Antibody Fv variants against single-stranded DNA-binding protein

Target, single-stranded DNA-binding protein: MRTGFYIVGVLKGYKASTFTNRDTGEVKDKHNIGIQLQDPDGYGGYNTTTQEIKVDERCINEGFKRTIQQHKDKLVMILVYPREWAMDGGRKGITYNFDENSMIQPIDENK

Starting Fv: VH: QITLKESGPTLVKPTQTLTLTCTVSGFSLTDDEIHWIRQPPGKALEWLGVIFAKDVKNYNAAFMSRLTITKDNSKNQVVLTMNNMDPVDTATYYCARLPNEDDPSAYWGQGTLVTVSS VL: DIQMTQSPSSLSASVGDRVTITCKASQDIRANLAWYQQKPGKAPKLLIYDADDRATGVPDRFSGSGYGTDFTFTISSLQPEDIATYFCQQSASKSWTFGQGTKLEIK

The predicted pose of the binder on its target:
């Protein structure tokens, strides 16, 4: 198992859309994996959120799509590469990236 | 805190030129795009155009012959200019920063009603 | 331009009802579809982006679905504060377009 940053959660699927580049107006493809996470609510329960993982378009092929379908709605771990971004005016965040070095591994829930 | 606010005249006579200013705060116009959208009373929203961070512009074809969008990054202002106003151009005019790759939130100004009549 | 057709143009429902509004694009827009709520005298508020993603702070009763040309917006249990006009909007092309709107009233 490779070392790095893993997101563990329930795989929700893959979605394609577009966005307009904020600098130039060029329309570009946007490819995301949705993974559902549970965060403790402080009272012994959990809040559910969906984290998006940005997929490098070079990874989009029939094998990738088959892997997504095979593990949909199941607990997985996904090796990701976090990338910080920042803009003038103080807006900043982290994009979680899935590239050619990333992987999706199922986690057996029958323990 | 991100804010946008439209300002300019609320009454314009037919054939006159409308000039509206969008003043933004909480982000830099060198990093982001601003859209102009209008809504005639009781009708659907109409997208007018956009100015991108690098001053590239894209206009709705129905308006491009009389529509200009410009900006001044140092003043945090985006300016809409629309020539040859007609009573059918009566609408609430909005500026907005709409979702992009990095921030999926939408930020709209409160809008300004512009009435075009004699 | 890509035409966006909403259905129905208006509807009335009771508190607690499931409400469904549809939006059809004249050509494939993949997931480039947003849903907005607009109350009288106010700017539109983004509820759903990328067809099915809820914007920050939007209650769970609001949801979206669809891909390509046929999209659905759902309020799972209508609340009194949901009285508004709802618009779909495509961002797939350089020229953005909105649906004509659906006026939602409470019986």
């Amino acid at each position: 198992m490779r070392t790095g940053f893993y997101i563990v959660g329930v795989l929700k699927g893959y979605k394609a859309s577009t966005f307009t580049n904020r600098d130039t107006g060029e329309v570009k493809d946007k490819h995301n994996i949705g993974i559902q996470l549970q965060d403790p609510d402080g009272y012994g329960g959990y809040n559910t959120t969906t984290q998006e993982i940005k997929v490098d378009e070079r990874c989009i092929n029939e094998g990738f799509k088959r892997t997504i379908q095979q593990h949909k709605d199941k607990l997985v771990m996904i090796l990701v590469y976090p990338r910080e971004w920042a803009m003038d005016g103080g807006r900043k965040g982290i994009t979680y990236n899935f590239d050619e070095n990333s992987m999706i591994q199922p986690i057996d829930e029958n323990k | 805190q991100i804010t946008l606010k439209e300002s300019g005249p609320t009454l314009v006579k037919p054939t006159q030129t409308l000039t509206l200013t969008c003043t933004v705060s909480g982000f830099s116009l060198t990093d982001d795009e601003i859209h102009w959208i209008r809504q005639p009373p009781g009708k659907a929203l109409e997208w007018l155009g956009v100015i991108f961070a690098k001053d590239v512009k894209n206009y709705n074809a129905a308006f491009m012959s009389r529509l200009t969008i410009t900006k001044d990054n140092s003043k945090n202002q985006v300016v809409l200019t629309m020539n040859n106003m007609d009573p059918v151009d009566t609408a609430t005019y909005y500026c907005a920063r709409l979702p992009n790759e990095d921030d999926p939130s939408a930020y709209w100004g409160q809008g300004t009603l512009v009435t075009v009549s004699s | 331009d890509i035409q966006m057709t909403q259905s129905p143009s208006s509807l009335s429902a009771s508190v607690g009802d499931r409400v469904t509004i549809t939006c059809k694009a004249s050509q494939d827009i993949r997931a480039n579809l947003a849903w907005y709520q607009q109350k009288p005298g106010k700017a539109p508020k983004l509820l759903i982006y990328d067809a099915d993603d809820r914007a920050t702070g939007v209650p769970d009763r609001f949801s979206g679905s669809g891909y390509g040309t046929d999209f659905t917006f759902t309020i799972s249990s209508l609340q009194p504060e949901d009285i508004a006009t709802y618009f779909c909007q495509q961002s797939a092309s350089k020229s953005w377009t909105f649906g004509q709107g659906t006026k939602l009233e409470i019986k």

The site takes in the target's strands and connecting loop from Lys15 to Lys30, strand residues Glu52 and Lys54, and a stretch of strand and loop from Trp85 to Arg91. Binder residues are marked HC (heavy chain) or LC (light chain), and numbering is sequential along each chain rather than following an antibody scheme. All structures here are computed, so every effect on binding is a prediction, not a measurement. Each round alters the reference, the best design so far, and is compared with it.

Round 1 makes LC p.Asp53Asn, and the modeled variant seems to bind more strongly than the starting design. LC Asp53 forms a salt bridge with target Lys15 but lies near the negative charge of target Glu52. Asparagine at this CDR-L2 position hydrogen-bonds to both, probably relieving repulsion while keeping a polar link. The variant becomes the reference.

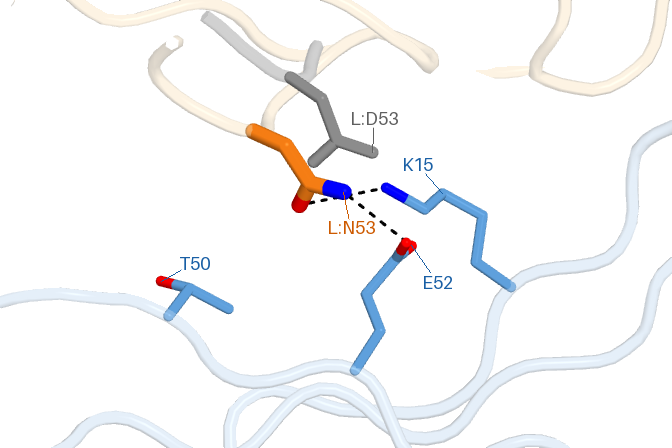
LC p.Asp53Asn, with the old side chain in gray, the new one in orange, and target Lys15, Thr50 and Glu52 in blue. Throughout, dashed lines are the polar contacts of just the one model drawn; the text follows the consensus of the predictions, so the two can differ.

Following HC p.Asp102Tyr in round 2, the target is predicted to be bound better. In CDR-H3, the aspartate pairs with target Arg22 and touches target Met87. Tyrosine gives up the salt bridge and lies against target Arg22, Trp85 and Met87, whose broad side chains plausibly suit an aromatic ring. The change is carried forward.

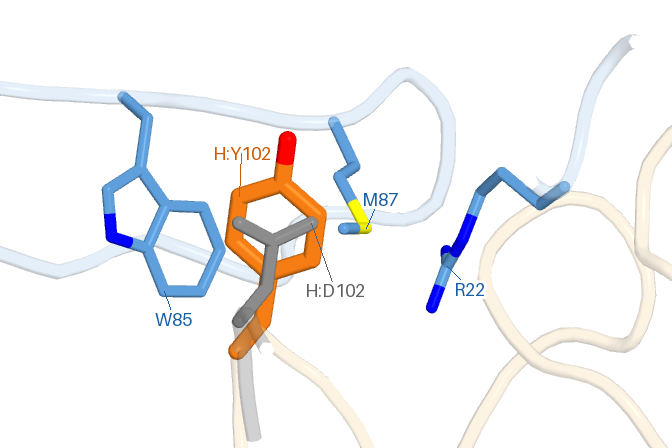
HC p.Asp102Tyr with target Arg22, Trp85 and Met87.

Round 3 tests LC p.Arg30Lys, and predicted binding is essentially unchanged. Both side chains reach from CDR-L1 to rest on target Ala16 and Ser17 and pair with target Asp29, so either positive residue appears to serve. The reference keeps arginine.

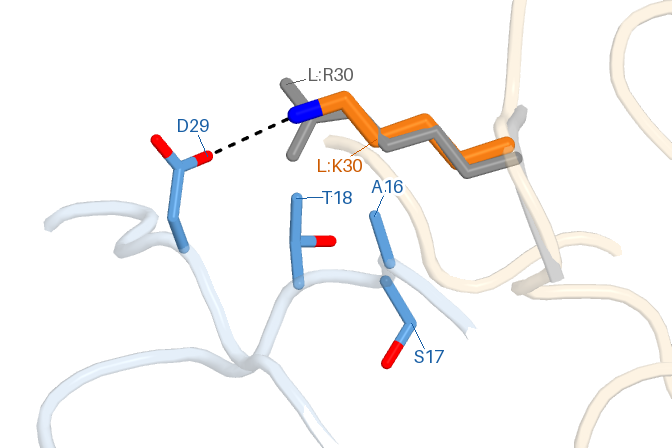
LC p.Arg30Lys with target Ala16, Ser17, Thr18 and Asp29.

In round 4, HC p.Glu33Trp makes little difference to computed binding. This CDR-H1 position trades a salt bridge with target Arg22 for packing against target Thr20 and Arg22, while nearby HC Asp31 shifts from target Gly89 and Arg91 toward target Asp88. The gains and losses may cancel, and glutamate stays.

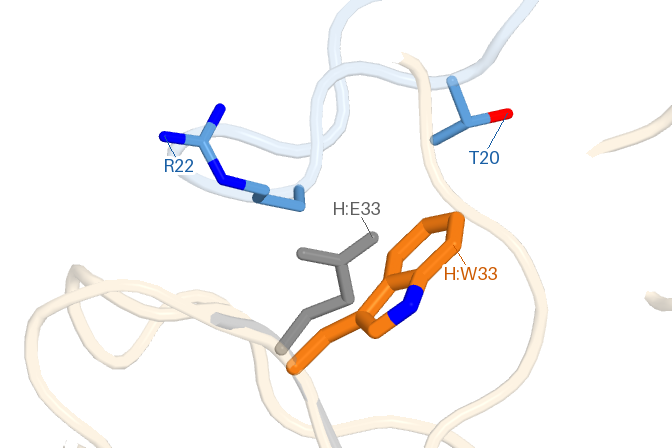
HC p.Glu33Trp with target Thr20 and Arg22.

With HC p.Asn58Asp, HC p.Asn100Thr and LC p.Asn53Tyr in round 5, affinity is expected to decrease. HC position 58 loses its hydrogen bond to the backbone of target Gly25, and HC position 100 its glancing contact with target Arg22. LC Tyr53 lies against target Lys15, Gly34, Thr50 and Glu52 without asparagine's hydrogen bonds. Lost polar contacts may be the cost, but no single change can be blamed, and none is kept.

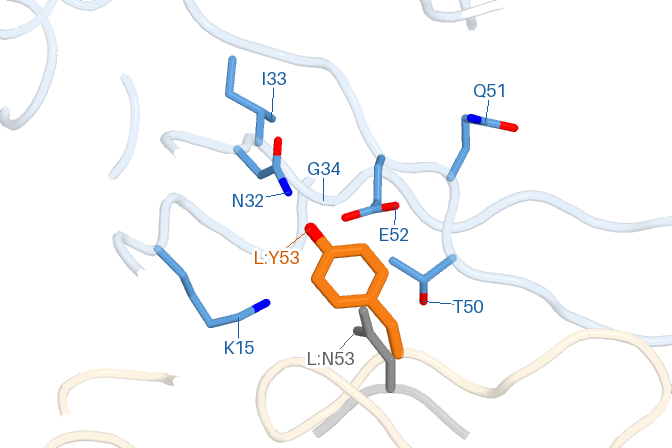
LC p.Asn53Tyr with target residues including Lys15, Gly34, Thr50 and Glu52.

As for HC p.Tyr102Glu in round 6, the binder ends up with worse predicted binding. Glutamate restores the salt bridge to target Arg22 and still touches target Met87, but lacks the ring's packing against target Arg22 and Trp85. Both acidic residues now trail tyrosine, suggesting that covering this patch matters more than pairing its charge. Tyrosine stays.

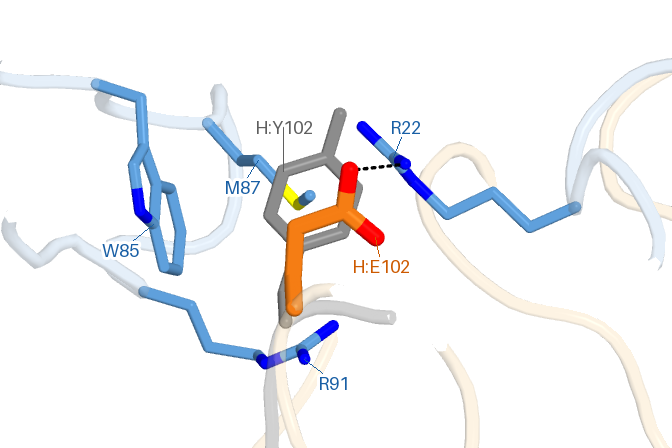
HC p.Tyr102Glu with target Arg22, Trp85, Met87 and Arg91.

Round 7 makes LC p.Asn32Leu, and the modeled variant seems to bind far less strongly than the reference. LC Asn32, in CDR-L1, touches target Ser17 and hydrogen-bonds to both the backbone and side chain of target Thr18. Leucine merely rests against that threonine. Its side chain cannot form hydrogen bonds, a likely reason for the large loss, and the change is dropped.

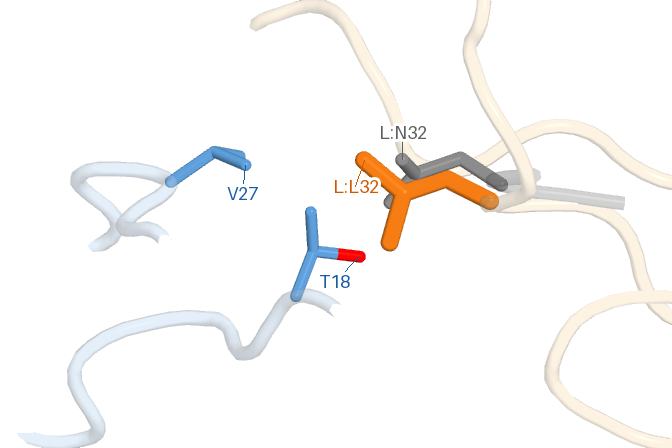
LC p.Asn32Leu with target Thr18 and Val27, the old binder overlaid on the new pose.

Following HC p.Asn58Arg, LC p.Asn53Asp and LC p.Ala92Ser in round 8, the target is predicted to be bound far worse. HC Arg58 still hydrogen-bonds to the backbone of target Gly25, and LC Ser92 keeps its backbone bond to target Thr18. LC Asp53 again pairs with target Lys15 beside the like charge of target Glu52. Elsewhere, HC Asp31 lets go of target Arg91, and HC Glu33 loses its salt bridge. Undoing round 1 may contribute, but the contacts at the changed positions hardly explain so large a drop. The reference stands.

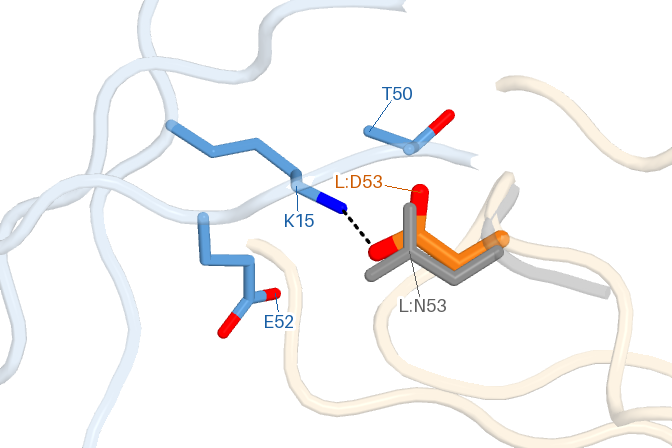
LC p.Asn53Asp with target Lys15, Thr50 and Glu52.

Round 9 combines HC p.Asp31Lys, HC p.Phe52Tyr and LC p.Arg30Thr, and predicted binding is impaired. HC Asp31 hydrogen-bonds to the backbone of target Gly89, Gly90 and Arg91, whereas lysine retains only the position's backbone bond to target Arg22. LC Thr30 loses the salt bridge to target Asp29. HC Tyr52 extends its packing beyond target Thr20 and Arg22 to Asp23, Thr24 and Gly25, apparently without offsetting these losses. The individual effects are unresolved, and the set is dropped.

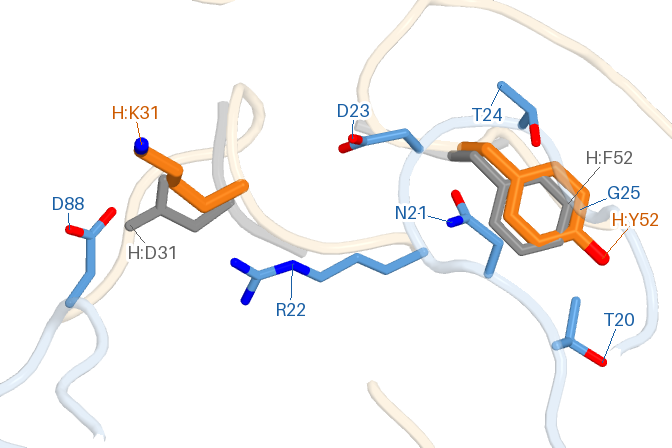
HC p.Asp31Lys and HC p.Phe52Tyr with target Thr20 through Gly25 and Asp88, the old binder overlaid on the new pose.

In round 10, HC p.Glu33Tyr makes computed binding weaker. Like tryptophan, tyrosine replaces the salt bridge with packing against target Thr20 and Arg22, and HC Asp31 again loses contacts with target Gly89 and Arg91. The contacts do not explain why the two rings fare differently. Glutamate is retained.

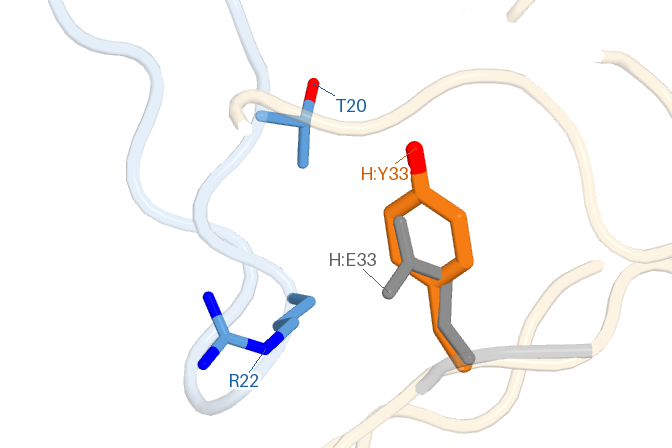
HC p.Glu33Tyr with target Thr20 and Arg22, the old binder overlaid on the new pose.

With HC p.Glu101Arg in round 11, affinity is expected to fall. Either residue at this CDR-H3 position rests on target Phe19, but glutamate forms a salt bridge with target Lys54, while arginine brings a like charge close to it. Turning attraction into repulsion is the likely cost, and the reference stands.

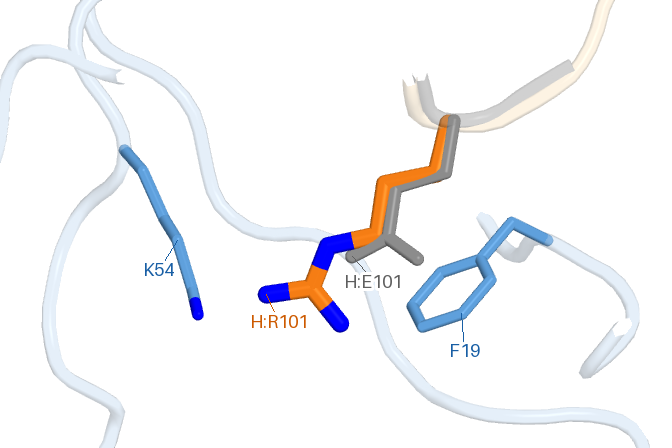
HC p.Glu101Arg with target Phe19 and Lys54.

As for LC p.Asn53Phe in round 12, the binder is predicted to end up binding worse. The ring touches target Lys15, Thr50 and Glu52 but cannot reproduce asparagine's hydrogen bonds to the charged pair. This resembles the tyrosine of round 5 and suggests that packing is a poor substitute for polar bonding here. The change is not kept.

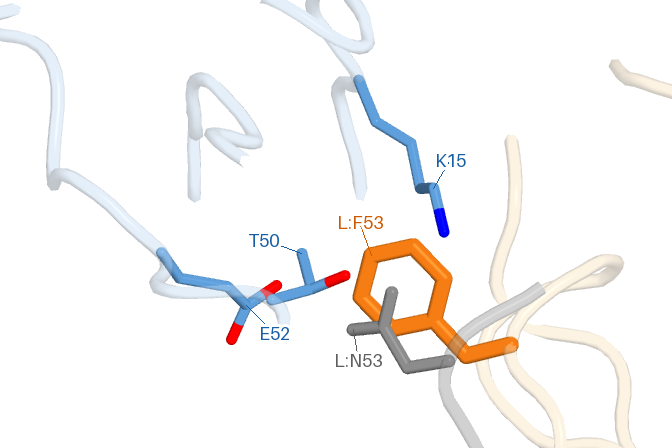
LC p.Asn53Phe with target Lys15, Thr50 and Glu52.

Round 13 combines HC p.Asp31Gly, HC p.Asp103Asn and LC p.Ser93Thr, and the modeled variant seems to bind far less strongly. Without a side chain, HC Gly31 loses the hold on target Met87 and Gly89 through Arg91. Neutral HC Asn103 only grazes target Arg91, where aspartate makes a salt bridge, and LC Thr93 loses a faint contact with target Val27. Loosening the grip around target Arg91 is a plausible cause, though the changes are not tested separately. The reference stands.

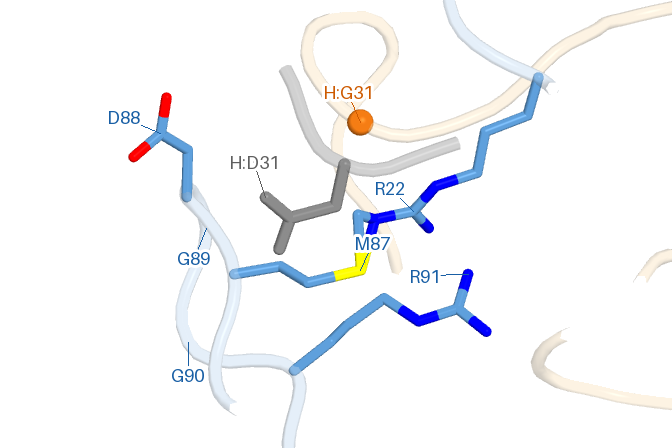
HC p.Asp31Gly with target Arg22 and Met87 through Arg91.

Following HC p.Lys54His, LC p.Asn32Thr and LC p.Asn53Asp in round 14, the target is predicted to be bound better than by the reference. In CDR-H2, HC His54 hydrogen-bonds to target Asp23, which lysine only touches. LC Thr32 packs less than asparagine but preserves the hydrogen bonds to target Thr18, and framework LC Tyr67 gains contact with target Ala16. LC Asp53 regains its salt bridge to target Lys15, still near target Glu52. Since round 1 favors asparagine there, the gain probably comes from one or both of the other changes. All three are carried forward.

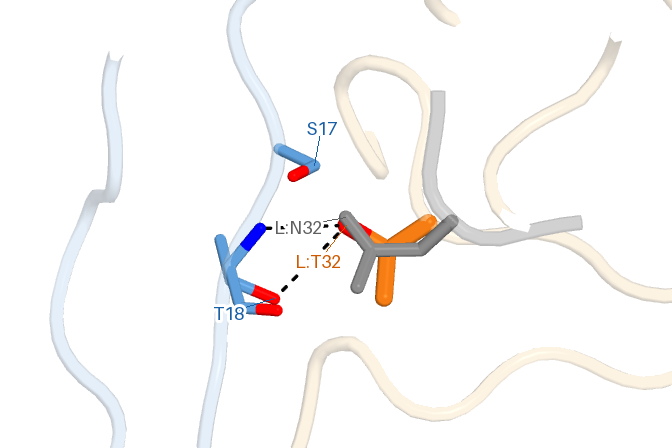
LC p.Asn32Thr with target Ser17 and Thr18.

Round 15 tests HC p.Asp32Tyr, and predicted binding is impaired. The CDR-H1 aspartate forms a salt bridge with target Arg91, whereas tyrosine offers it a hydrogen bond and packing. Neighboring HC Asp31 also loses its bond to the backbone of target Gly90. This arginine appears to prefer a charged partner, and aspartate stays.

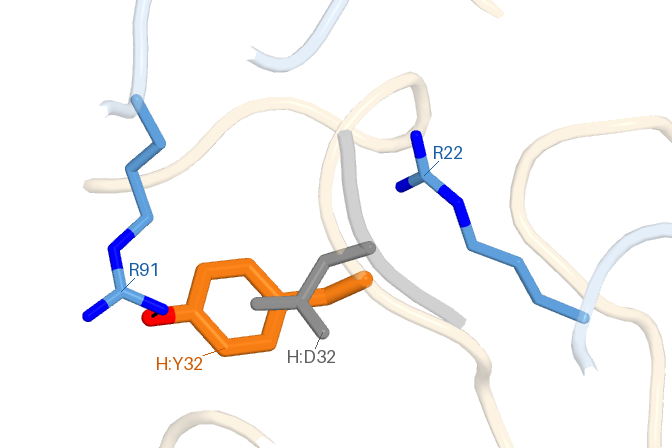
HC p.Asp32Tyr with target Arg22 and Arg91.

The best design overall is the round 14 variant, predicted to bind far better than the start and with a confidently modeled interface. It carries HC p.Lys54His, HC p.Asp102Tyr and LC p.Asn32Thr, with LC position 53 back at its starting aspartate.

Final Fv: VH: QITLKESGPTLVKPTQTLTLTCTVSGFSLTDDEIHWIRQPPGKALEWLGVIFAHDVKNYNAAFMSRLTITKDNSKNQVVLTMNNMDPVDTATYYCARLPNEYDPSAYWGQGTLVTVSS VL: DIQMTQSPSSLSASVGDRVTITCKASQDIRATLAWYQQKPGKAPKLLIYDADDRATGVPDRFSGSGYGTDFTFTISSLQPEDIATYFCQQSASKSWTFGQGTKLEIK

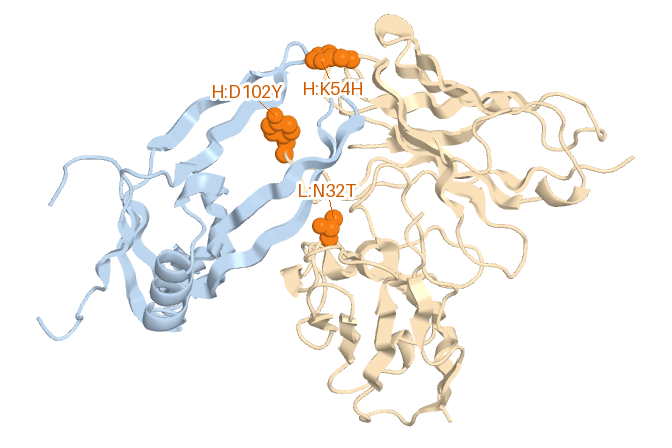
The whole final complex, with the target in pale blue, the binder in pale orange, and side chains that differ from the start as orange spheres.

On the heavy chain, the predictions favor acidic residues around target Arg91: HC Asp32 for the salt bridge and, on evidence from combined changes only, HC Asp31 and HC Asp103. They favor tyrosine at HC 102 against target Trp85 and Met87, and glutamate over arginine at HC 101 beside target Phe19. HC Phe52, His54 and Asn58 hold the target stretch from Thr20 to Gly25 through packing and hydrogen bonds, though their separate contributions are unknown.

On the light chain, the predictions favor a small hydrogen-bonding residue at LC 32 for target Thr18, and accept arginine or lysine at LC 30 for target Asp29. LC 53 suits a short polar side chain beside target Lys15 and Glu52, with asparagine ahead of aspartate when compared alone. They argue against leucine at LC 32, aromatic rings at LC 53, acids at HC 102, and tyrosine at HC 32 or HC 33. Among the single changes, trading a polar contact for an aromatic ring pays off only at HC 102.